Scientist: The starting design is a 76-residue minibinder: SYERFIRALRPEAMRVFRNRGMSRRELDLLQEVLEELLDRIDEEARSSSSSSSESRRLRRKARSLLRLVIARKRRV

Its target is glutamate racemase from Spirochaetia: MNDTNAKETPESGLKPEPDDALKNRPIGVFDSGMGGLTVLHELIQSLPDERFIYLGDTARVPYGSRSPETIRRYSMEVASYLVKQQIKYLVIACNTSTAHAEALLKEKMPVPVLGVIRPGVEALLAAASEAGATVGVLGTRSTVKSGAYERLIKERRDDLNVVSQACPLFVPLVEEGWTDNTVTEEVIRQYMDGLVSKGMSAAVLGCTHYPLLKKAFARVYPQLKLVDSSVEVARTVATELDRLQLRRAPQANGRSKVRILLTDVTEHVAFLEKLFLGIELGIEEVPIDELKS

Predicted starting complex, target first:
Amino acid sequence: MNDTNAKETPESGLKPEPDDALKNRPIGVFDSGMGGLTVLHELIQSLPDERFIYLGDTARVPYGSRSPETIRRYSMEVASYLVKQQIKYLVIACNTSTAHAEALLKEKMPVPVLGVIRPGVEALLAAASEAGATVGVLGTRSTVKSGAYERLIKERRDDLNVVSQACPLFVPLVEEGWTDNTVTEEVIRQYMDGLVSKGMSAAVLGCTHYPLLKKAFARVYPQLKLVDSSVEVARTVATELDRLQLRRAPQANGRSKVRILLTDVTEHVAFLEKLFLGIELGIEEVPIDELKS
Amino acid sequence: SYERFIRALRPEAMRVFRNRGMSRRELDLLQEVLEELLDRIDEEARSSSSSSSESRRLRRKARSLLRLVIARKRRV
């Protein structure tokens, strides 16, 4: 058998295989604001050899008060920008964007897409083992109105009683650092007392900000099981990268590269970065015009 | 109870009254909290066949603080 086609042999020996170059691409993480840094934190801890680009659309927050069509448009713009940055996987850290845009992004994006709602439901179902239990969905008005959590919970466990509560004060309380004061405890009581009295035993924190309230929740309702999506998102991404053969090789002396991009950088941003991430990695600004191009 | 909620607001009320350490963002937050409290007091009064003097007193306290917060925001 005579093989004189040098193109096949030199090509494999002269440049990285497409799969190897793809494995080195960063994971994109999209949020409407800064709260998605709670998801990024878990991803960094679980995947220390990966690269990350986080994009927070802080110029256009809050998403929770926007129409579904506007949320989809903004989400497409942010996701498209991240694809231009050569990401290999997209995580939608924003609950509101997941609720309204996940299906569109899965259809349109050339990379795998994972939103936070399904992982959050998995965490809730694990905490709600008893038949006929009452479980809570806490979220923004837009997320609750979407019904996205409730539909998925009922699809998986039709026996569960699902109660949903919009908690519009939680984001501003967290963003002012009011996570450990008596006003916040009273706001928690106002949203939760009726649900707890109806027998709610577990709840999903359906917003990236809400995990910072866990200590205050524990003081008011020590028996209430609270779950969020961040740990389950990180586990799912790790599993998916293995299945897709996209895991970046372990790095000797290597450091994860994490870029945090915001569409509006204000003085309050440094406070929020430290609040959500626990460290300061530095913030880069991306003008809105670059998202639209 | 709403008495406990209003008591929890006292340190923040004193910050507003004394014009100390309240940013525009914190005043916006406090306004939202007070509006939620008032809505809940009003809703409870409608769903009950009686309105107590205690409920009316707590409502007046919350309204007075809300007016102070709004006035303070216009000067920040």
């Amino acid at each position: 058998m005579n093989d004189t086609n040098a193109k096949e042999t030199p090509e494999s020996g002269l440049k990285p295989e497409p799969d190897d170059a793809l494995k080195n691409r960063p994971i994109g993480v999209f949020d409407s604001g800064m709260g998605g840094l709670t998801v990024l934190h878990e991803l960094i801890q679980s995947l220390p050899d990966e690269r990350f680009i986080y994009l927070g659309d802080t110029a256009r927050v809050p998403y929770g008060s926007r129409s579904p069509e506007t949320i989809r448009r903004y989400s497409m713009e942010v996701a498209s920008y991240l694809v231009k940055q050569q990401i290999k996987y997209l995580v939608i850290a924003c609950n509101t964007s997941t609720a309204h845009a996940e299906a569109l992004l899965k259809e349109k994006m050339p990379v795998p897409v994972l939103g936070v709602i399904r992982p959050g439901v998995e965490a809730l179902l694990a905490a709600a083992s008893e038949a006929g239990a009452t479980v809570g969905v806490l979220g923004t008005r837009s997320t609750v109105k979407s019904g996205a959590y409730e539909r998925l919970i009922k699809e998986r466990r039709d026996d569960l009683n699902v109660v949903s509560q919009a908690c519009p004060l939680f984001v501003p309380l967290v963003e002012e650092g009011w996570t450990d004061n008596t006003v916040t405890e009273e706001v928690i009581r106002q949203y939760m007392d009726g649900l707890v009295s109806k027998g709610m035993s577990a709840a999903v924190l359906g917003c990236t900000h809400y995990p910072l309230l866990k200590k205050a929740f524990a003081r008011v309702y020590p028996q209430l099981k609270l779950v969020d999506s961040s740990v389950e998102v990180a586990r799912t991404v790790a599993t998916e990268l293995d299945r897709l053969q996209l895991r970046r090789a372990p790095q000797a002396n290597g450091r994860s590269k994490v870029r945090i991009l915001l569409t509006d950088v204000t003085e309050h941003v440094a406070f929020l970065e430290k609040l959500f991430l626990g460290i300061e990695l530095g913030i880069e600004e991306v003008p809105i015009d670059e998202l639209k191009s | 109870s709403y008495e406990r909620f209003i008591r929890a607001l006292r340190p923040e009320a004193m910050r507003v009254f004394r014009n100390r350490g309240m940013s525009r963002r914190e005043l916006d937050l406090l306004q939202e909290v007070l509006e939620e409290l008032l809505d809940r007091i009003d809703e409870e009064a409608r769903s009950s066949s009686s309105s107590s003097s205690e409920s009316r007193r707590l409502r007046r306290k919350a309204r007075s603080l809300l007016r102070l917060v709004i006035a303070r925001k216009r000067r920040v």

How does the binder sit?

Colleague: The structures and the effects on binding are all computed, with nothing measured. On binder helix 1, R4, F5, A8 and L9 lie along the target's T182, V183, E186, V187 and Q190, while E12 meets target loop residue W178. On helix 2, R25, E26 and L29 cover the area around target E176 and W178, V33 and E36 rest against target L169, and R40 reaches target Q190.

Scientist: With that as the template, what does E26→D do? The glutamate lies against target E176 and W178, hydrogen-bonding to the latter.

Colleague: It comes out far behind in the prediction, with no reliable bound pose. Aspartate keeps the negative charge but is shorter, so it may no longer reach W178.

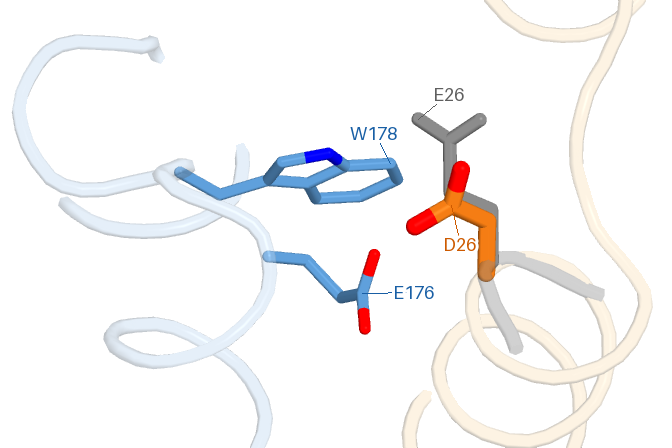
E26→D overlaid on the template's pose by target E176 and W178, with the old side chain gray, the new one orange and target residues blue. The close-ups each come from a single predicted structure, whose polar contacts are dashed; a bond that most other predictions lack is treated as absent in the text.

Scientist: And R40→Q? The arginine leans on target Q190 and hydrogen-bonds to its backbone.

Colleague: The prediction puts it about level, so the template stays. Glutamine only grazes target Q190 and Y191, while binder Y2 and L30 gain contact with target Q190 and W178, respectively. The hydrogen bond seems dispensable, or those gains offset it.

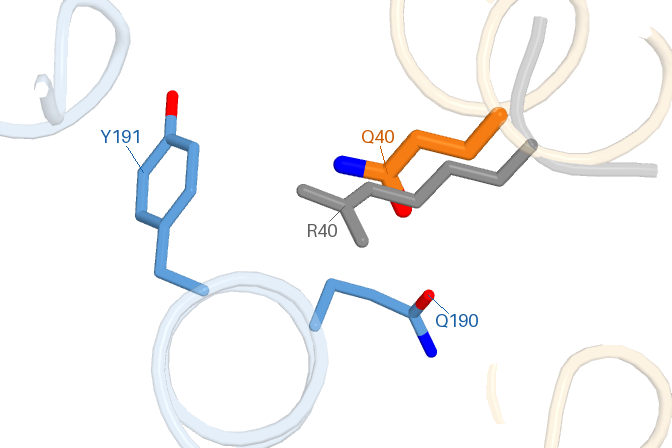
R40→Q beside target Q190 and Y191.

Scientist: E32, on helix 2, just brushes target L169 and P172. What about E32→R?

Colleague: That variant falls far behind and cannot be placed with confidence. A long, positive side chain may suit this nonpolar patch poorly.

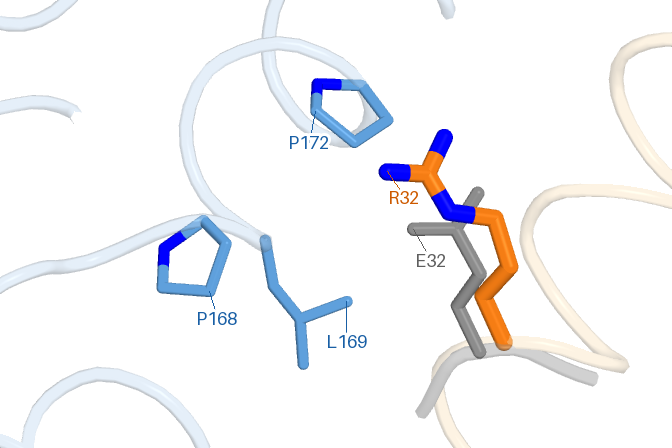
E32→R near target P168, L169 and P172.

Scientist: How does V33→M/E36→I fare? Both old residues touch target L169.

Colleague: It comes out roughly even and isn't kept. Both new residues still meet L169, and M33 also reaches target W178 and V183. Binder A8, L30 and E32 gain contacts too, so extra contact alone apparently doesn't improve predicted binding.

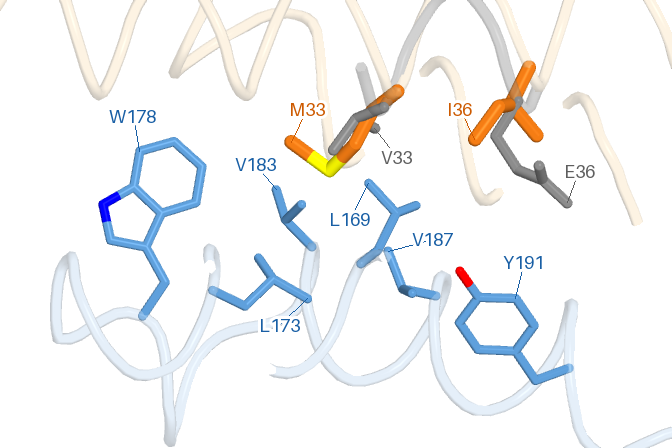
V33→M/E36→I with target residues including L169, W178 and V183.

Scientist: R4 forms a salt bridge with target E186, though it sits near the like-charged target R189. What happens with R4→Q?

Colleague: It lands far behind in the prediction. No dependable pose emerges, suggesting that the salt bridge, which neutral glutamine cannot make, outweighs any repulsion.

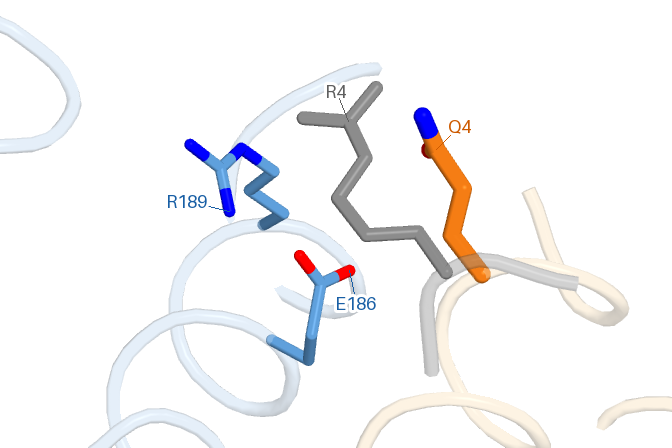
R4→Q beside target E186 and R189.

Scientist: What about E32→L/R40→A, replacing the glutamate skirting target L169 and P172 and the arginine on target Q190?

Colleague: This pair comes out ahead and becomes the template. L32 and A40 touch those same residues only lightly. Binder A8 gains target V183, binder F5 leaves Q190, and binder R25 loses its salt bridge to target E175. Leucine may suit the nonpolar patch better than a charge does, but neither swap can be credited alone.

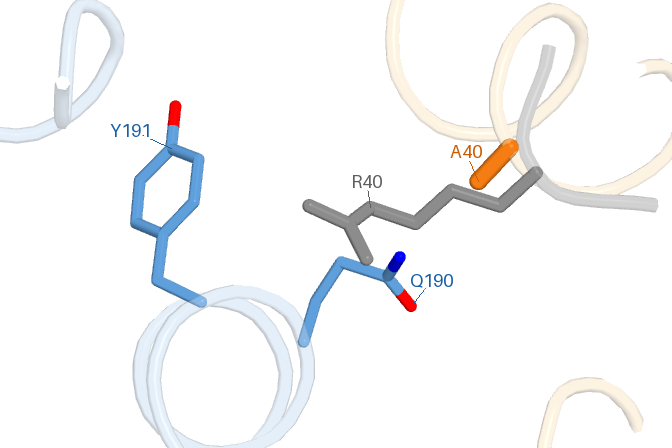
R40→A near target Q190 and Y191.

Scientist: L32 is still only skimming target L169 and P172. And L32→F?

Colleague: The prediction leaves it far behind, without a trustworthy pose. Taken with the arginine result, this suggests little room for large side chains here.

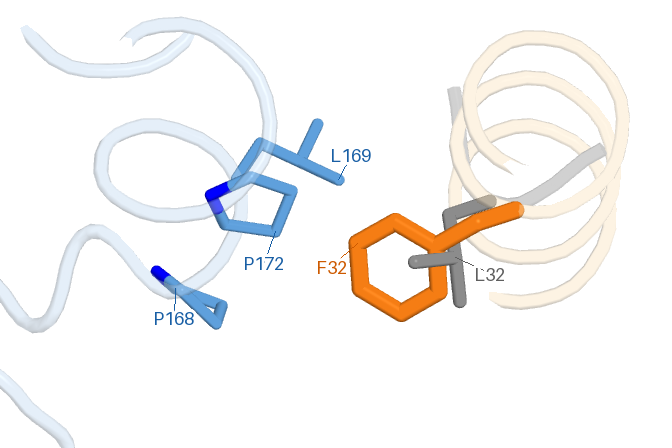
L32→F near target P168, L169 and P172.

Scientist: Consider E12→V/R25→V. E12 rests on target W178, while R25 has a salt bridge to target E176 and a hydrogen bond to target H268.

Colleague: Together they come out far behind, and the binder's placement is uncertain. Valine can make neither of arginine's polar links, and it is a poor helix former, so either swap could contribute.

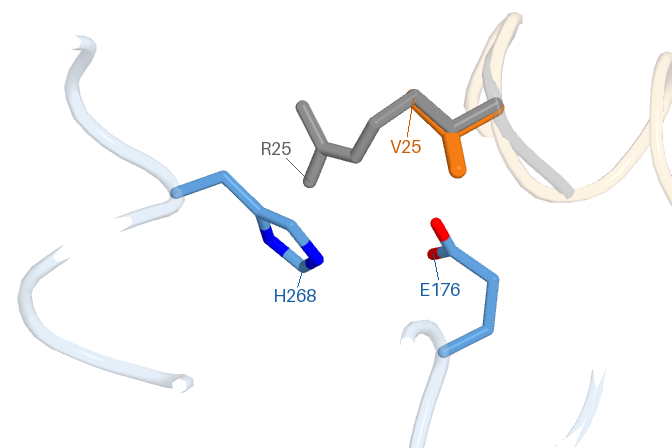
R25→V overlaid on the template's pose by target E176 and H268.

Scientist: R63, on helix 3, has no consistent contact with the target. What does R63→A do?

Colleague: It comes out ahead in the prediction and is carried forward. Alanine makes no consistent contact either, so the interface doesn't explain the gain.

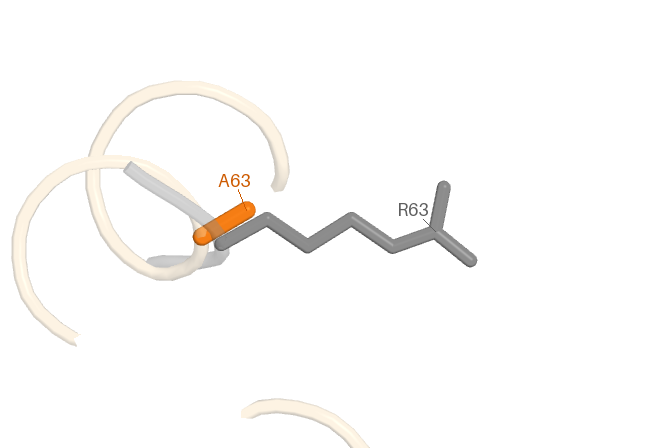
R63→A, with no target residue close enough to draw.

Scientist: And R15→A/L30→Y? R15 on helix 1 grazes target W178, and L30 on helix 2 sits against it.

Colleague: That variant ends up far behind. A15 has no stable contact and Y30 hardly reaches W178, which loses packing from binder E12 but gains it from binder E26. The larger, more polar tyrosine may disturb the fit, though the alanine could also matter.

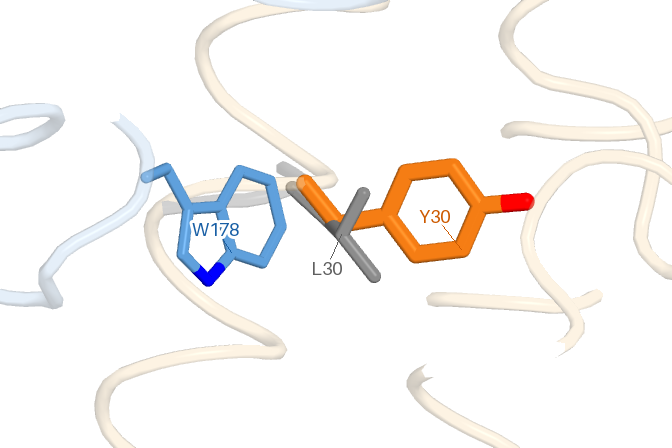
L30→Y beside target W178.

Scientist: What of A8→H/R15→F/R25→Q? A8 lies on target T182 and V183, R15 brushes target W178, and R25 holds target E176 and H268.

Colleague: The trio comes out far behind, with no convincing pose. Histidine may crowd a spot that fits alanine, and glutamine cannot keep the salt bridge. Both variants lacking R25 fare badly, but neither isolates it.

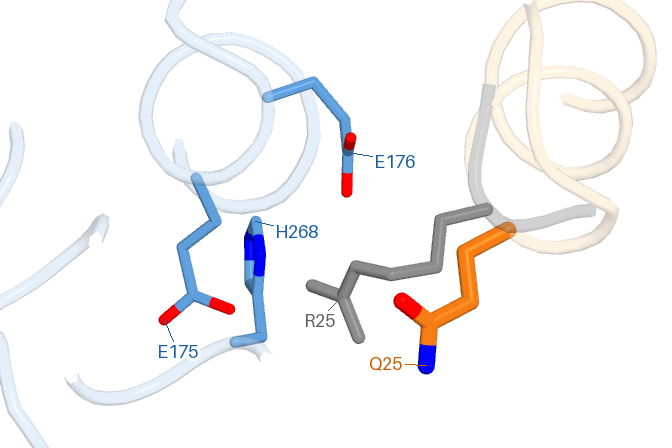
R25→Q overlaid on the template's pose by target E175, E176 and H268.

Scientist: A40 makes only glancing contact with target Q190. How about A40→W?

Colleague: The prediction puts it ahead, making it the new template. Tryptophan settles against target L169, Q190 and Y191. Its broad ring probably covers surface that arginine, glutamine and alanine leave open.

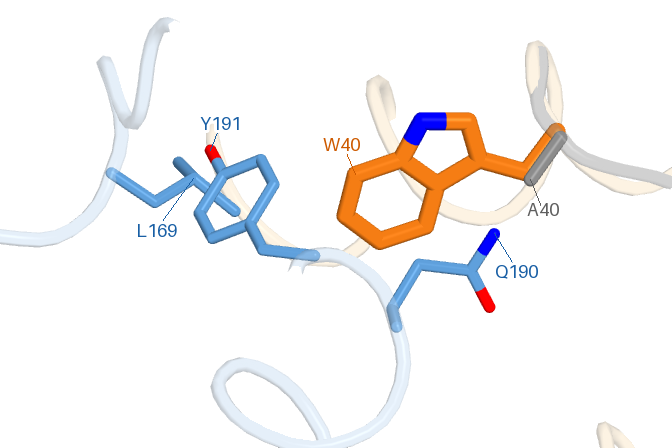
A40→W with target L169, Q190 and Y191.

Scientist: And L29→K? The leucine sits among target P172, L173, E176 and W178.

Colleague: It drops far behind, and no reliable pose is found. Burying a charge in this largely nonpolar pocket probably costs more than pairing with E176 could repay.

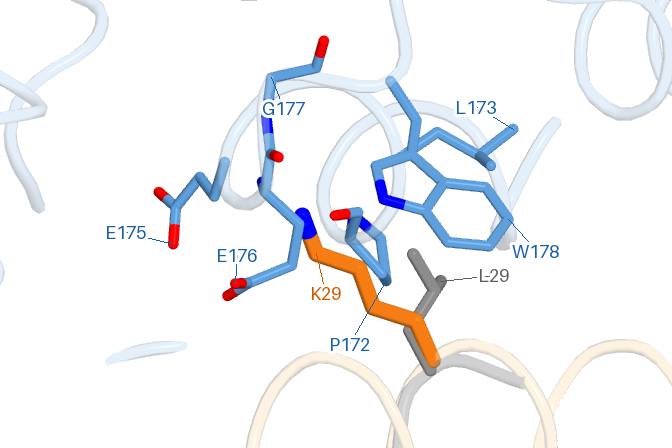
L29→K overlaid on the template's pose, with target residues including P172, L173, E176 and W178.

Scientist: What does F5→H/E36→S give? F5 lies against target E186 and V187, and E36 against target L169.

Colleague: It comes out far behind in the prediction, with the pose left in doubt. Both replacements are smaller, and histidine is more polar than phenylalanine, so packing may suffer at either site.

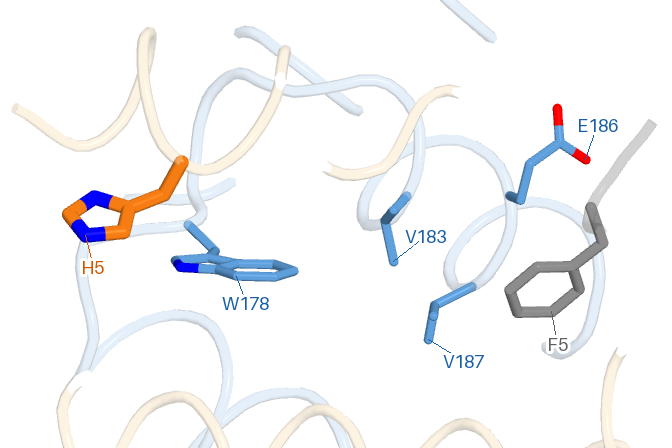
F5→H overlaid on the template's pose by target W178, V183, E186 and V187.

Scientist: S64, on helix 3, has no lasting target contact. What about S64→T?

Colleague: It is about level, and the template keeps serine. Threonine also stays off the interface, which probably explains why this mild swap matters little.

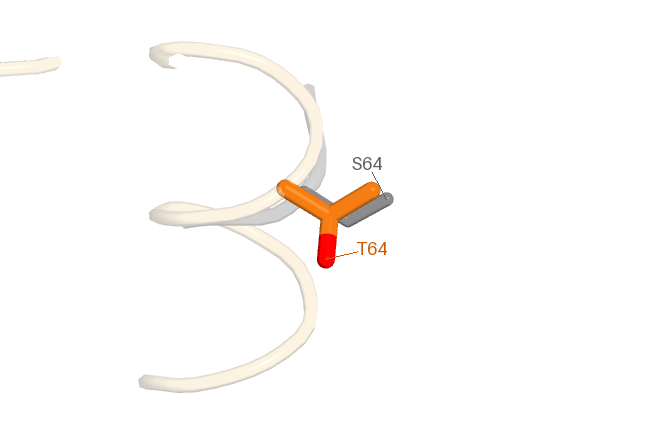
S64→T, with no target residue near enough to show.

Scientist: And Y2→F/P11→R/E12→A, all on helix 1? Y2 grazes target Q190, P11 has no regular contact, and E12 rests on target W178.

Colleague: This variant comes out ahead and becomes the template. F2 still grazes Q190, R11 stays off the interface, and A12 still meets W178. Binder F5 regains Q190, and binder E26 gains packing against W178. Replacing proline may steady the helix, and alanine removes a charge beside the tryptophan, but their contributions can't be separated.

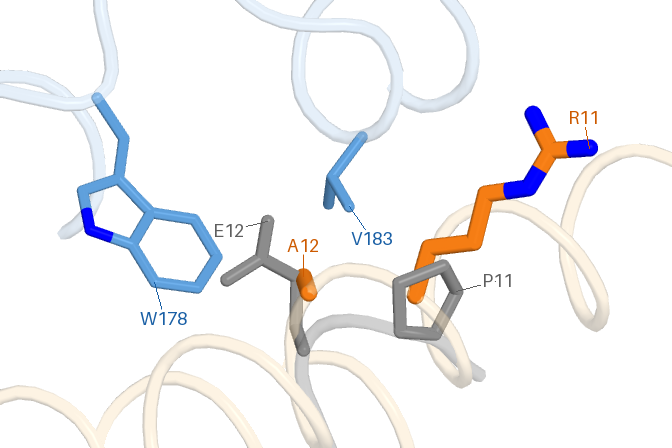
E12→A and P11→R with target W178 and V183.

Scientist: Which design is best overall?

Colleague: The one carrying Y2→F/P11→R/E12→A/E32→L/R40→W/R63→A. It comes out far ahead of the start in the prediction, with a confidently modelled interface: SFERFIRALRRAAMRVFRNRGMSRRELDLLQLVLEELLDWIDEEARSSSSSSSESRRLRRKAASLLRLVIARKRRV

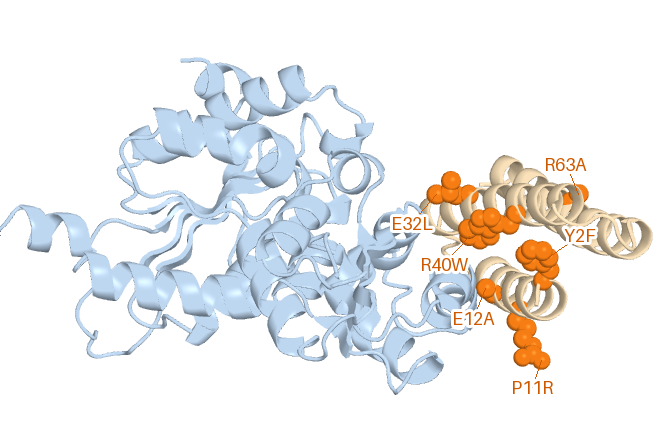
The final complex, with the target pale blue, the binder pale orange and side chains that differ from the start as orange spheres.

Scientist: So what does this target want from a binder?

Colleague: The predictions favor a nonpolar core with polar links around it. Leucine at binder position 29 fills the pocket by target P172, L173 and W178, while binder A12, V16 and L30 surround that tryptophan. Binder F5, A8 and L9 cover the target helix from T182 to Q190. Around target L169, alongside binder V33 and E36, they favor a medium nonpolar side chain at 32 and a large aromatic one at 40.

For polar links, they favor keeping binder R4 opposite target E186, a full-length glutamate at 26 for target W178, and probably binder R25 for target E176 and H268. Off the interface, they prefer alanine to arginine at 63, and possibly a first helix without proline.

They disfavor lysine at binder position 29, arginine or phenylalanine at 32, a shortened acid at 26 and losing the charge at 4. Histidine at 5 or 8 and tyrosine at 30 also look risky, though each appears only alongside other swaps.